Side chain changes in a minibinder against a DUF4468 protein

Our target is the DUF4468 domain-containing protein from Myroides marinus.

Here is its sequence: MRKLFTVIAIVASVGTTLAQNFKIKKGEIQIDKQSVAKIEKEKEGFKISSLDGTSSFVALATNLTPKGKVAPKYWLILTGDNGNIRESEYEGVGFSFSKEKWTVEALLKSGVGLIGGEGMNKEKVKQYFESSDRSVSDKWEKFIEEKLAEIEKESQLAIDQKLTIDGSGNIKKNGEKVGYYKKVTVNAQVPSYEYVVYNAKNSQIGSVFFYEAENLNNSNGGVSLEVGEEKNALYGIKFSFNKIVTDDLAKRMVYRLNAMGAFD

And here is the starting minibinder: STEAEDLAKLKAMYKAREIYEDKAEKTDNPLDKAYYDFQSPSIFIVMNAIQFGNPLSDVGFSDEDVEAVVAYNKRVEAAQ

Computed backbone of the complex, before any changes:
Amino acid sequence: MRKLFTVIAIVASVGTTLAQNFKIKKGEIQIDKQSVAKIEKEKEGFKISSLDGTSSFVALATNLTPKGKVAPKYWLILTGDNGNIRESEYEGVGFSFSKEKWTVEALLKSGVGLIGGEGMNKEKVKQYFESSDRSVSDKWEKFIEEKLAEIEKESQLAIDQKLTIDGSGNIKKNGEKVGYYKKVTVNAQVPSYEYVVYNAKNSQIGSVFFYEAENLNNSNGGVSLEVGEEKNALYGIKFSFNKIVTDDLAKRMVYRLNAMGAFD
Amino acid sequence: STEAEDLAKLKAMYKAREIYEDKAEKTDNPLDKAYYDFQSPSIFIVMNAIQFGNPLSDVGFSDEDVEAVVAYNKRVEAAQ
Repeated sequence: MRKLFTVIAIVASVGTTLAQNFKIKKGEIQIDKQSVAKIEKEKEGFKISSLDGTSSFVALATNLTPKGKVAPKYWLILTGDNGNIRESEYEGVGFSFSKEKWTVEALLKSGVGLIGGEGMNKEKVKQYFESSDRSVSDKWEKFIEEKLAEIEKESQLAIDQKLTIDGSGNIKKNGEKVGYYKKVTVNAQVPSYEYVVYNAKNSQIGSVFFYEAENLNNSNGGVSLEVGEEKNALYGIKFSFNKIVTDDLAKRMVYRLNAMGAFD
Repeated sequence: STEAEDLAKLKAMYKAREIYEDKAEKTDNPLDKAYYDFQSPSIFIVMNAIQFGNPLSDVGFSDEDVEAVVAYNKRVEAAQ
């Protein structure tokens, strides 16, 4: 686990360096105190233009809508002057309380190289937008469909096995208790909890940490179910008024553990 | 850091999430709404690291990022 983050940081060093050293002043993007492009708000993103105004594109850092409550994925949509649309993933995450700064950071970290310390690369911009490519959005739409299918399969297995969960957290298969879970308050002031699941022999077989708030539970594609040292993402958890529906979480947790054979 | 310092950081991050949710609820602009909703995963990553005692550097953040959140929250409160 520790080495995964180190490798990612090393590979992306050029784009990351530019993203750390930029500023936006008076509608201009500056890298090392040199103006490299102009930025202005558009209806659907930010228009990035060469200083002489002869080359431009629109940048939007975006996500899929929360369709089906599968966790959102984030990427960059780039629209050329000819209307062609290209998409790029970007690495890294940063705080920004400026939409302009956040969009420029995403653009620089994407590594597409349309702007840099020497300004806008007009030839690359022209070549980049010679065609359209929505493959990033297509990939994440397919991912969502696959995860919804997994949820349906796990639900059908639970129905077939007459798996039930009562209001006290007892888990039964065809009327016979196979396990239980307990709720632990982790922090009442930043409302967060843990479900700890046990088999019929009182051995812990899994746990889920969760926040009450919807948006705090969406990072990296769902609510994490811990099984030993493995993490399993639970997708499609219901939310009501931006709060997790805890009975639904418990159901999805138990259904996944059942599908893994954890109660056998 | 101390348990009290960690709790203060968690409260600041949670407050920033509330601010973004409030802004998302109050805007009629669907692009702005998506932008405000987009900020929550970064907040969650930092909160999770603090909650479980993991260094912020392991998840690509720093104490300066938390300080920026604290400063942001103060600016929003002062404007009210």

Every structure and binding outcome you will meet is a computer prediction, and none is a laboratory measurement.

We begin with E21I, in the binder's first helix. As a result of this mutation, predicted affinity decreases. An acidic side chain gives way to a branched hydrocarbon, but neither version is placed reliably on the target, so contacts cannot tell us why. The start remains the running best.

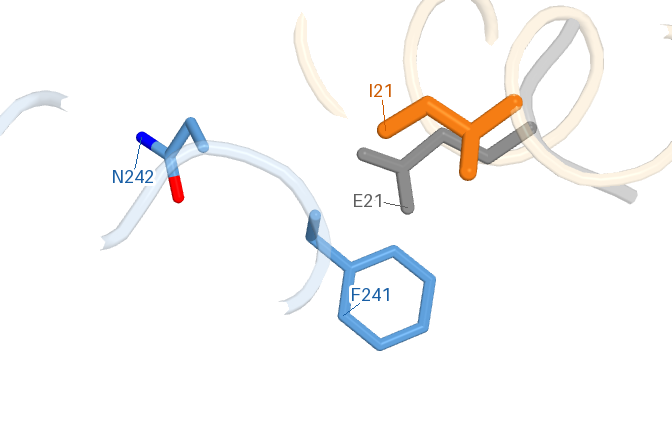
E21I near target F241 and N242, with the old binder laid onto the new pose, the old side chain gray, the new one orange and target residues blue. In every panel, a dashed line is a polar contact in that particular model; the discussion ignores those that don't recur across predictions.

Next is Y35E, in the second helix. The modelled grip of this variant on the target loosens. We have traded an aromatic ring for a negative charge, again without a trustworthy pose to interpret, and we keep the tyrosine.

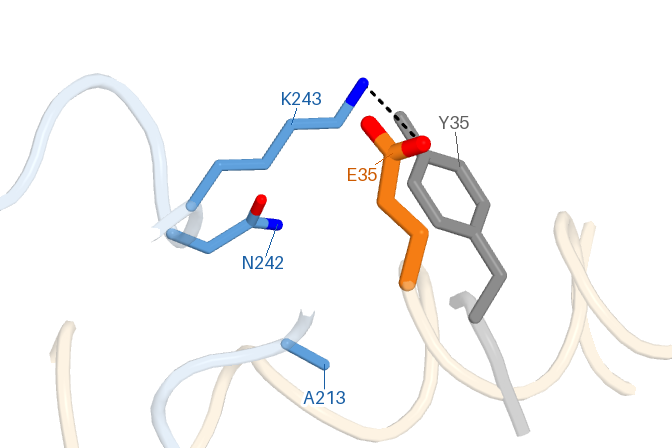
Y35E near target A213, N242 and K243, with the old binder laid onto the new pose.

Now take P30R, at the beginning of the second helix. The prediction is that this variant will gain a great deal of affinity. With proline, the binder had no settled position, and now it has one. Its R30 forms a salt bridge with target E44, hydrogen bonds to that residue through its own backbone, and rests against target L60. Arginine offers a positive charge and a backbone NH, both missing from proline, and either may help anchor this end of the helix. This becomes the running best.

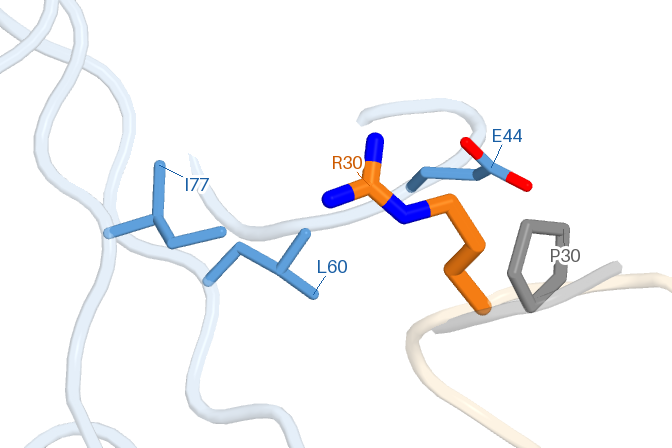
P30R with target E44, L60 and I77, the old binder overlaid on the new pose.

Further along that helix comes F38V. After this mutation, the binder is expected to bind as before. The phenylalanine lay against target I10, Y74, V93 and W102. The smaller valine keeps Y74 and W102, and its backbone hydrogen bonds to Y74. Elsewhere, binder R17 leaves target L216 and pairs with target E214, so gains may offset losses. We stay with phenylalanine.

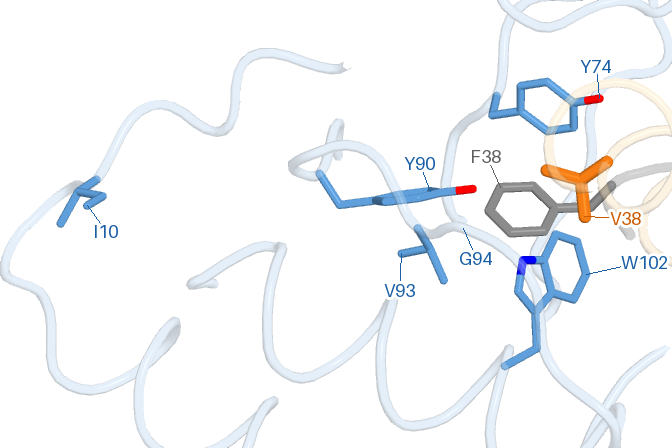
F38V among target I10, Y74, V93 and W102.

What about F38H, at the same position? As a result of this mutation, computed affinity holds. Histidine also keeps the packing with target Y74 and W102, and adds a hydrogen bond to the backbone of target V93. Perhaps reaching those aromatic neighbours is enough, since phenylalanine, valine and histidine all manage it. The running best is unchanged.

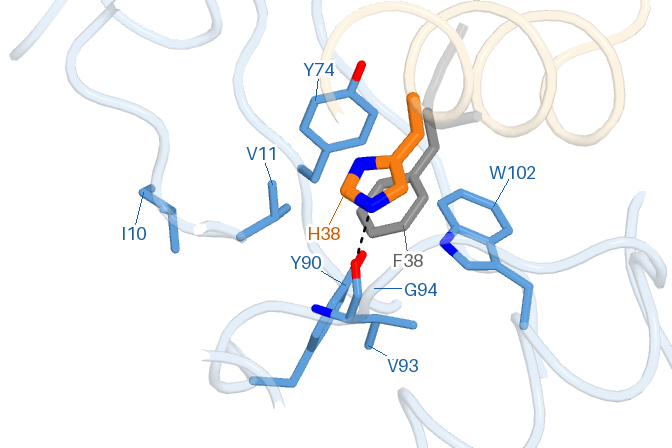
F38H among target I10, Y74, V93, G94 and W102.

Still in the second helix, we come to S40Y. This variant's predicted grip loosens. The serine only grazed target N215, and the much larger tyrosine only grazes target E214 and N242. Meanwhile the binder shifts, and its first helix loses packing with target Q189 and L216. The added bulk seems to disturb the fit for little return, so serine stays.

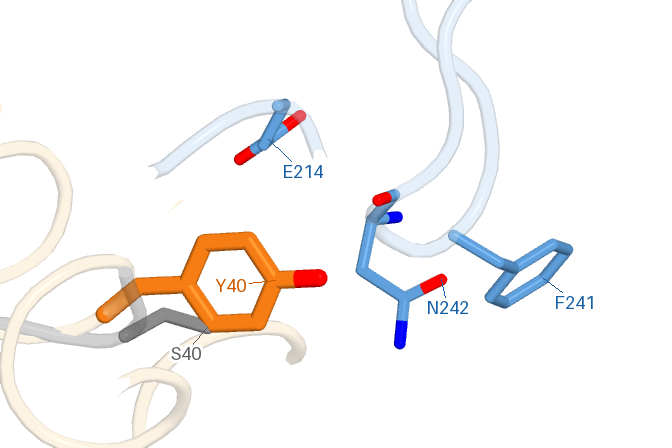
S40Y near target E214, F241 and N242, with the old binder laid onto the new pose.

The next design combines E21N in the first helix with R30V and L31I in the second. It is expected to lose a great deal of affinity. Beforehand, binder E21 touched target N215, binder R30 paired with target E44, and binder L31 nestled among target residues including F46, L60 and W102. Afterwards, the binder cannot be placed with any confidence. Losing the salt bridge is a plausible cause, but we cannot separate the three mutations, and none is kept.

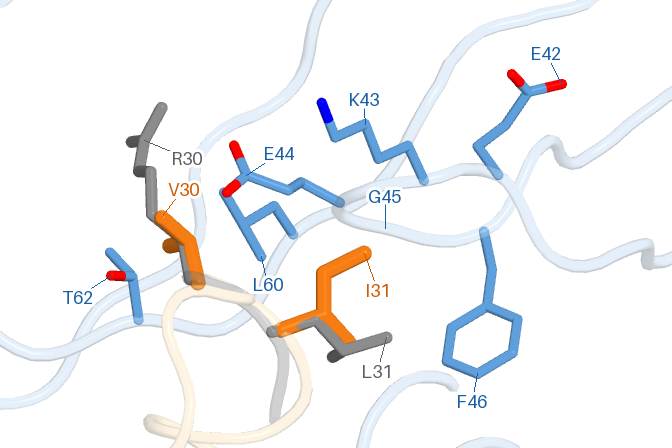
L31I and R30V near target E44, F46 and L60, with the variant laid onto the earlier design's pose.

Another combination joins P41E and N48Y in the second helix with F61Y in the following loop. After these mutations, the binder is predicted to bind more tightly. Where proline touched target I10, glutamate hydrogen bonds to target Y74. Where asparagine bonded to the backbone of target F5, tyrosine packs against target F5 and F209. Binder position 61 leans on target F95 with either ring. Removing a proline from within a helix could help, as could the added aromatic packing, but the pose also shifts and no single mutation can claim the credit. All three enter the running best.

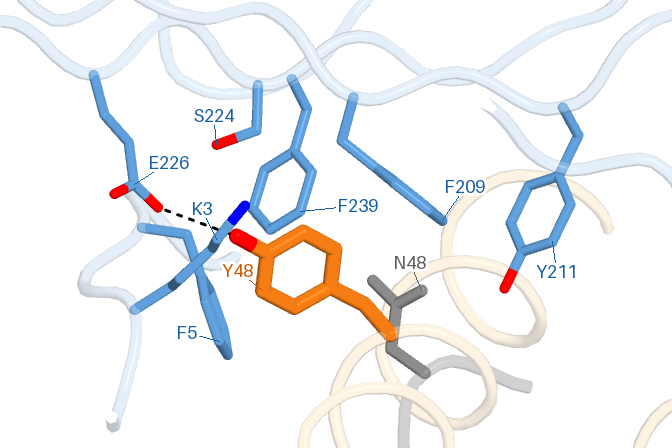
N48Y with target F5, F209 and Y211 among its neighbours.

Back in the first helix, we have E18Q. As a result of this mutation, predicted affinity stays about level. The glutamate sat close to target E214, a like charge, while the neutral glutamine rests on target F241. Any relief from repulsion may be cancelled by the loss of a salt bridge between binder E21 and target K243. We keep the glutamate.

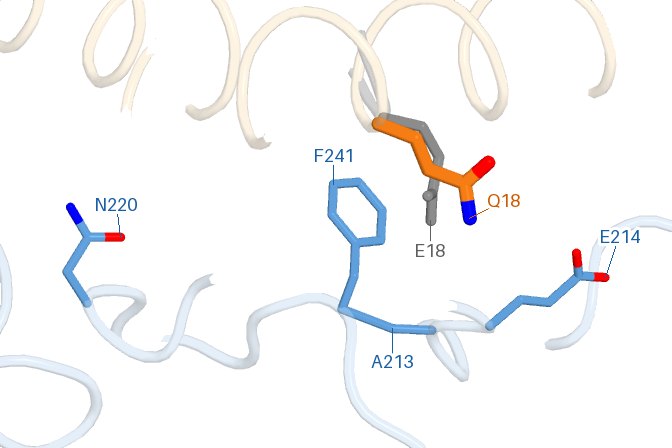
E18Q beside target A213, E214, N220 and F241.

Now consider L31F, early in the second helix. The computed grip of this variant loosens. Leucine fitted against target G45, F46, K99 and W102. Phenylalanine keeps those and reaches target E44, L60 and A61 as well, but binder A34 comes away from target W102, and the salt bridge to target K243 goes. A larger ring may touch more while seating its neighbours less well. Leucine stays.

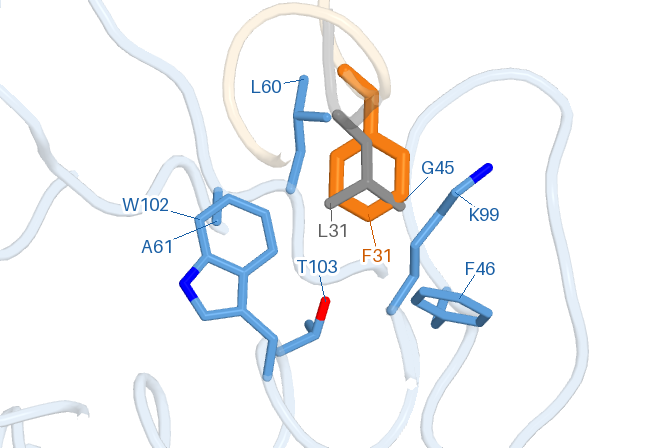
L31F among target F46, L60, A61, K99 and W102.

In the first helix, we turn to L10Y. This variant is predicted to suffer a large loss of affinity. Leucine lay on target V190, and tyrosine extends to target Y211 and L216 too. However, the pose shifts, taking binder L7 off target Q189 and binder Y14 off target V190 and P191. The bigger side chain appears to pry its neighbours away from this target loop, and we leave it behind.

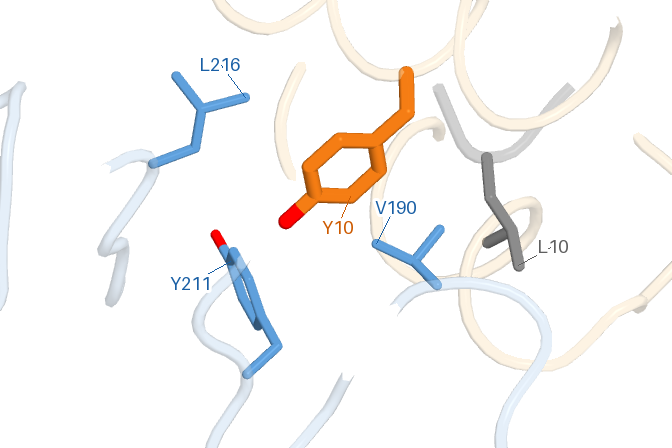
L10Y with target V190, Y211 and L216.

Next comes D32Q, in the second helix. After this mutation, the binder is expected to bind far more loosely. Aspartate made a salt bridge with target K99. The uncharged glutamine finds no lasting partner, and the binder adopts a different pose. That suggests the charge pair helps hold the helix in register. We retain aspartate.

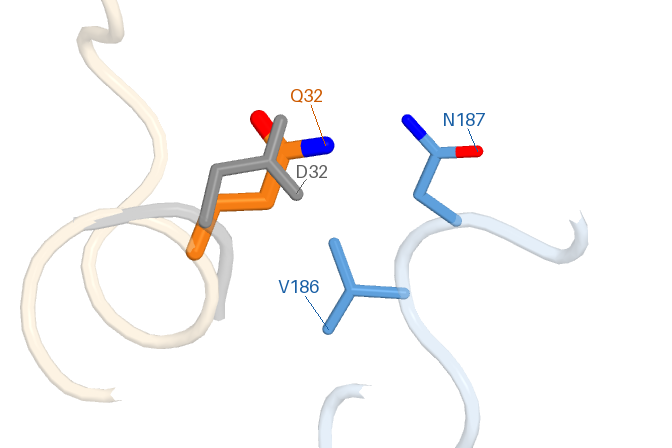
D32Q near target V186 and N187, with the old binder laid onto the new pose.

A turn further on, we revisit binder position 35 with Y35F. As a result, modelled affinity holds. Tyrosine hydrogen bonded to the backbone of target S96 and packed against target S98, K99 and W102. Phenylalanine gives up that bond, keeps the packing and extends it to target S96 and F97. The ring may matter more than the hydroxyl, which also fits the poorer showing of glutamate in the starting design. The running best keeps tyrosine.

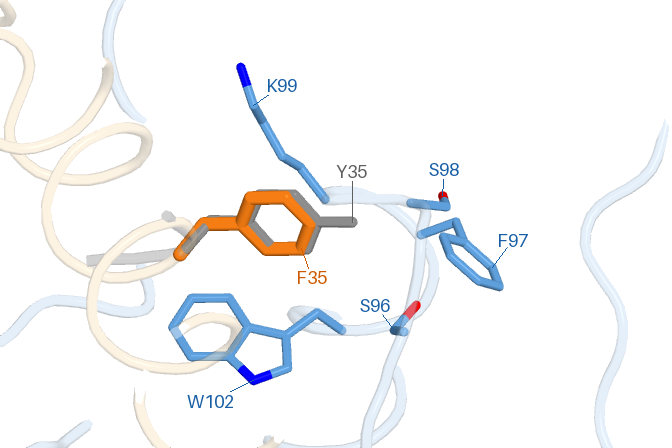
Y35F against target S96, F97, S98, K99 and W102.

At the far end of the second helix is F52H. This variant's predicted grip neither tightens nor loosens. Phenylalanine touched target V186 and F209, whereas histidine keeps only F209, and binder Q51 picks up a hydrogen bond to target S192. A more polar ring seems acceptable here, though we do not carry it forward.

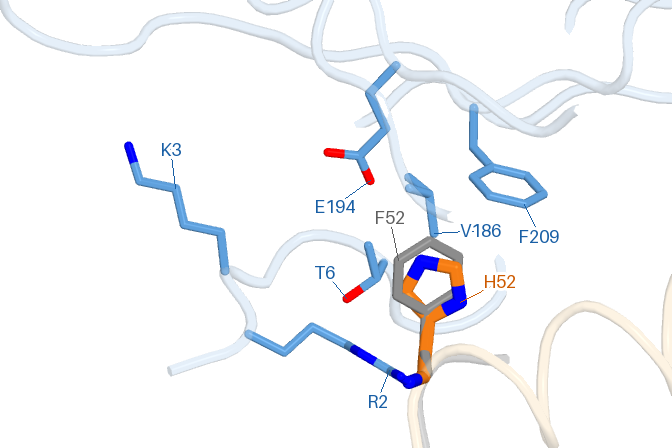
F52H with target V186, E194 and F209.

Then we have V46M, in the same helix. The prediction is that this variant will gain affinity. Valine made no consistent contact with the target, but the longer, flexible methionine reaches target F95. Binder Y35 also engages target F97, and binder A34 meets target Y74. Covering more of the F95 ring plausibly helps, and methionine generally suits a helix better than valine does. This is now the running best.

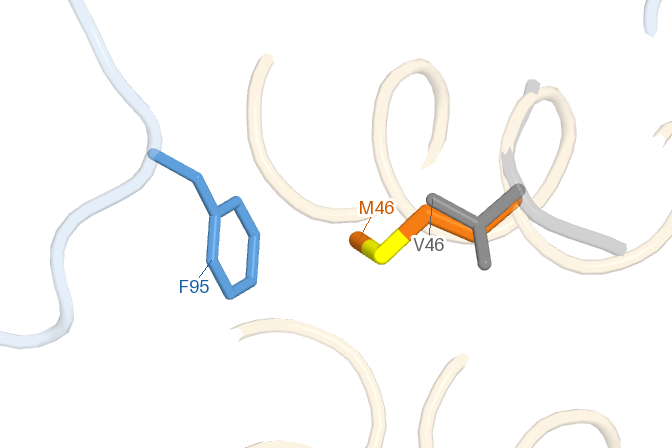
V46M beside target F95.

We return to the first helix for D22H. After this mutation, the binder is predicted to bind much as it did. Aspartate only brushed target N218, and histidine has no persistent partner, so this position probably contributes little either way. The running best stands.

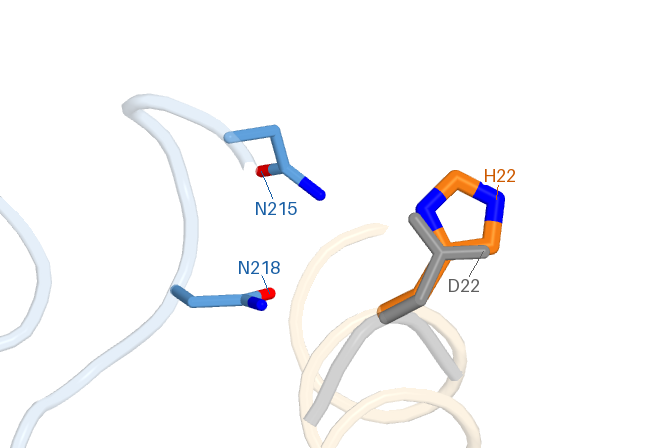
D22H near target N215 and N218.

The best design overall therefore carries P30R, P41E, V46M, N48Y and F61Y. It is predicted to bind far better than the start, with a confidently modelled interface.

Here is its sequence: STEAEDLAKLKAMYKAREIYEDKAEKTDNRLDKAYYDFQSESIFIMMYAIQFGNPLSDVGYSDEDVEAVVAYNKRVEAAQ

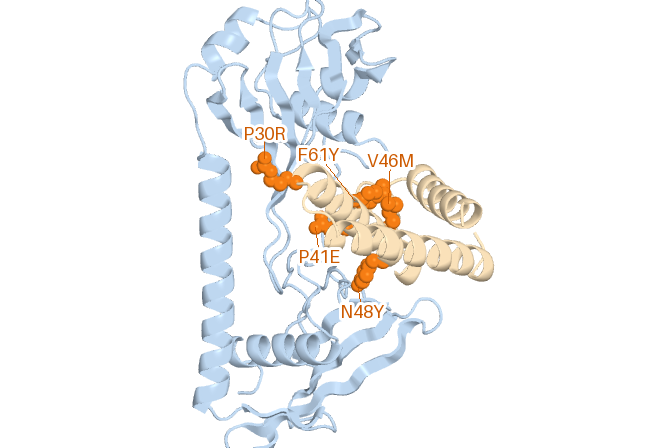
The whole final complex, with the target pale blue, the binder pale orange and side chains that differ from the start as orange spheres.

So what does this target want from a binder? The predictions favor a second helix that opens with complementary charges, arginine at 30 for target E44 and aspartate at 32 for target K99. Around target W102, they favor leucine at binder position 31 and an aromatic ring at 35, while 38 accepts phenylalanine, valine or histidine. Further along, they favor a long hydrophobic side chain, methionine at 46, that reaches target F95. Glutamate at binder position 41 and tyrosines at 48 and 61 are favored as a set, meeting target Y74, F209 and F95 respectively. In the first helix, binder L7, L10 and Y14 lie along the target loop from Q189 to P191.

The predictions argue against removing the charge at binder position 32, returning to proline at 30, or putting large aromatic side chains at 10, 31 or 40. They favor extra reach where a side chain can find a partner while its neighbours stay seated.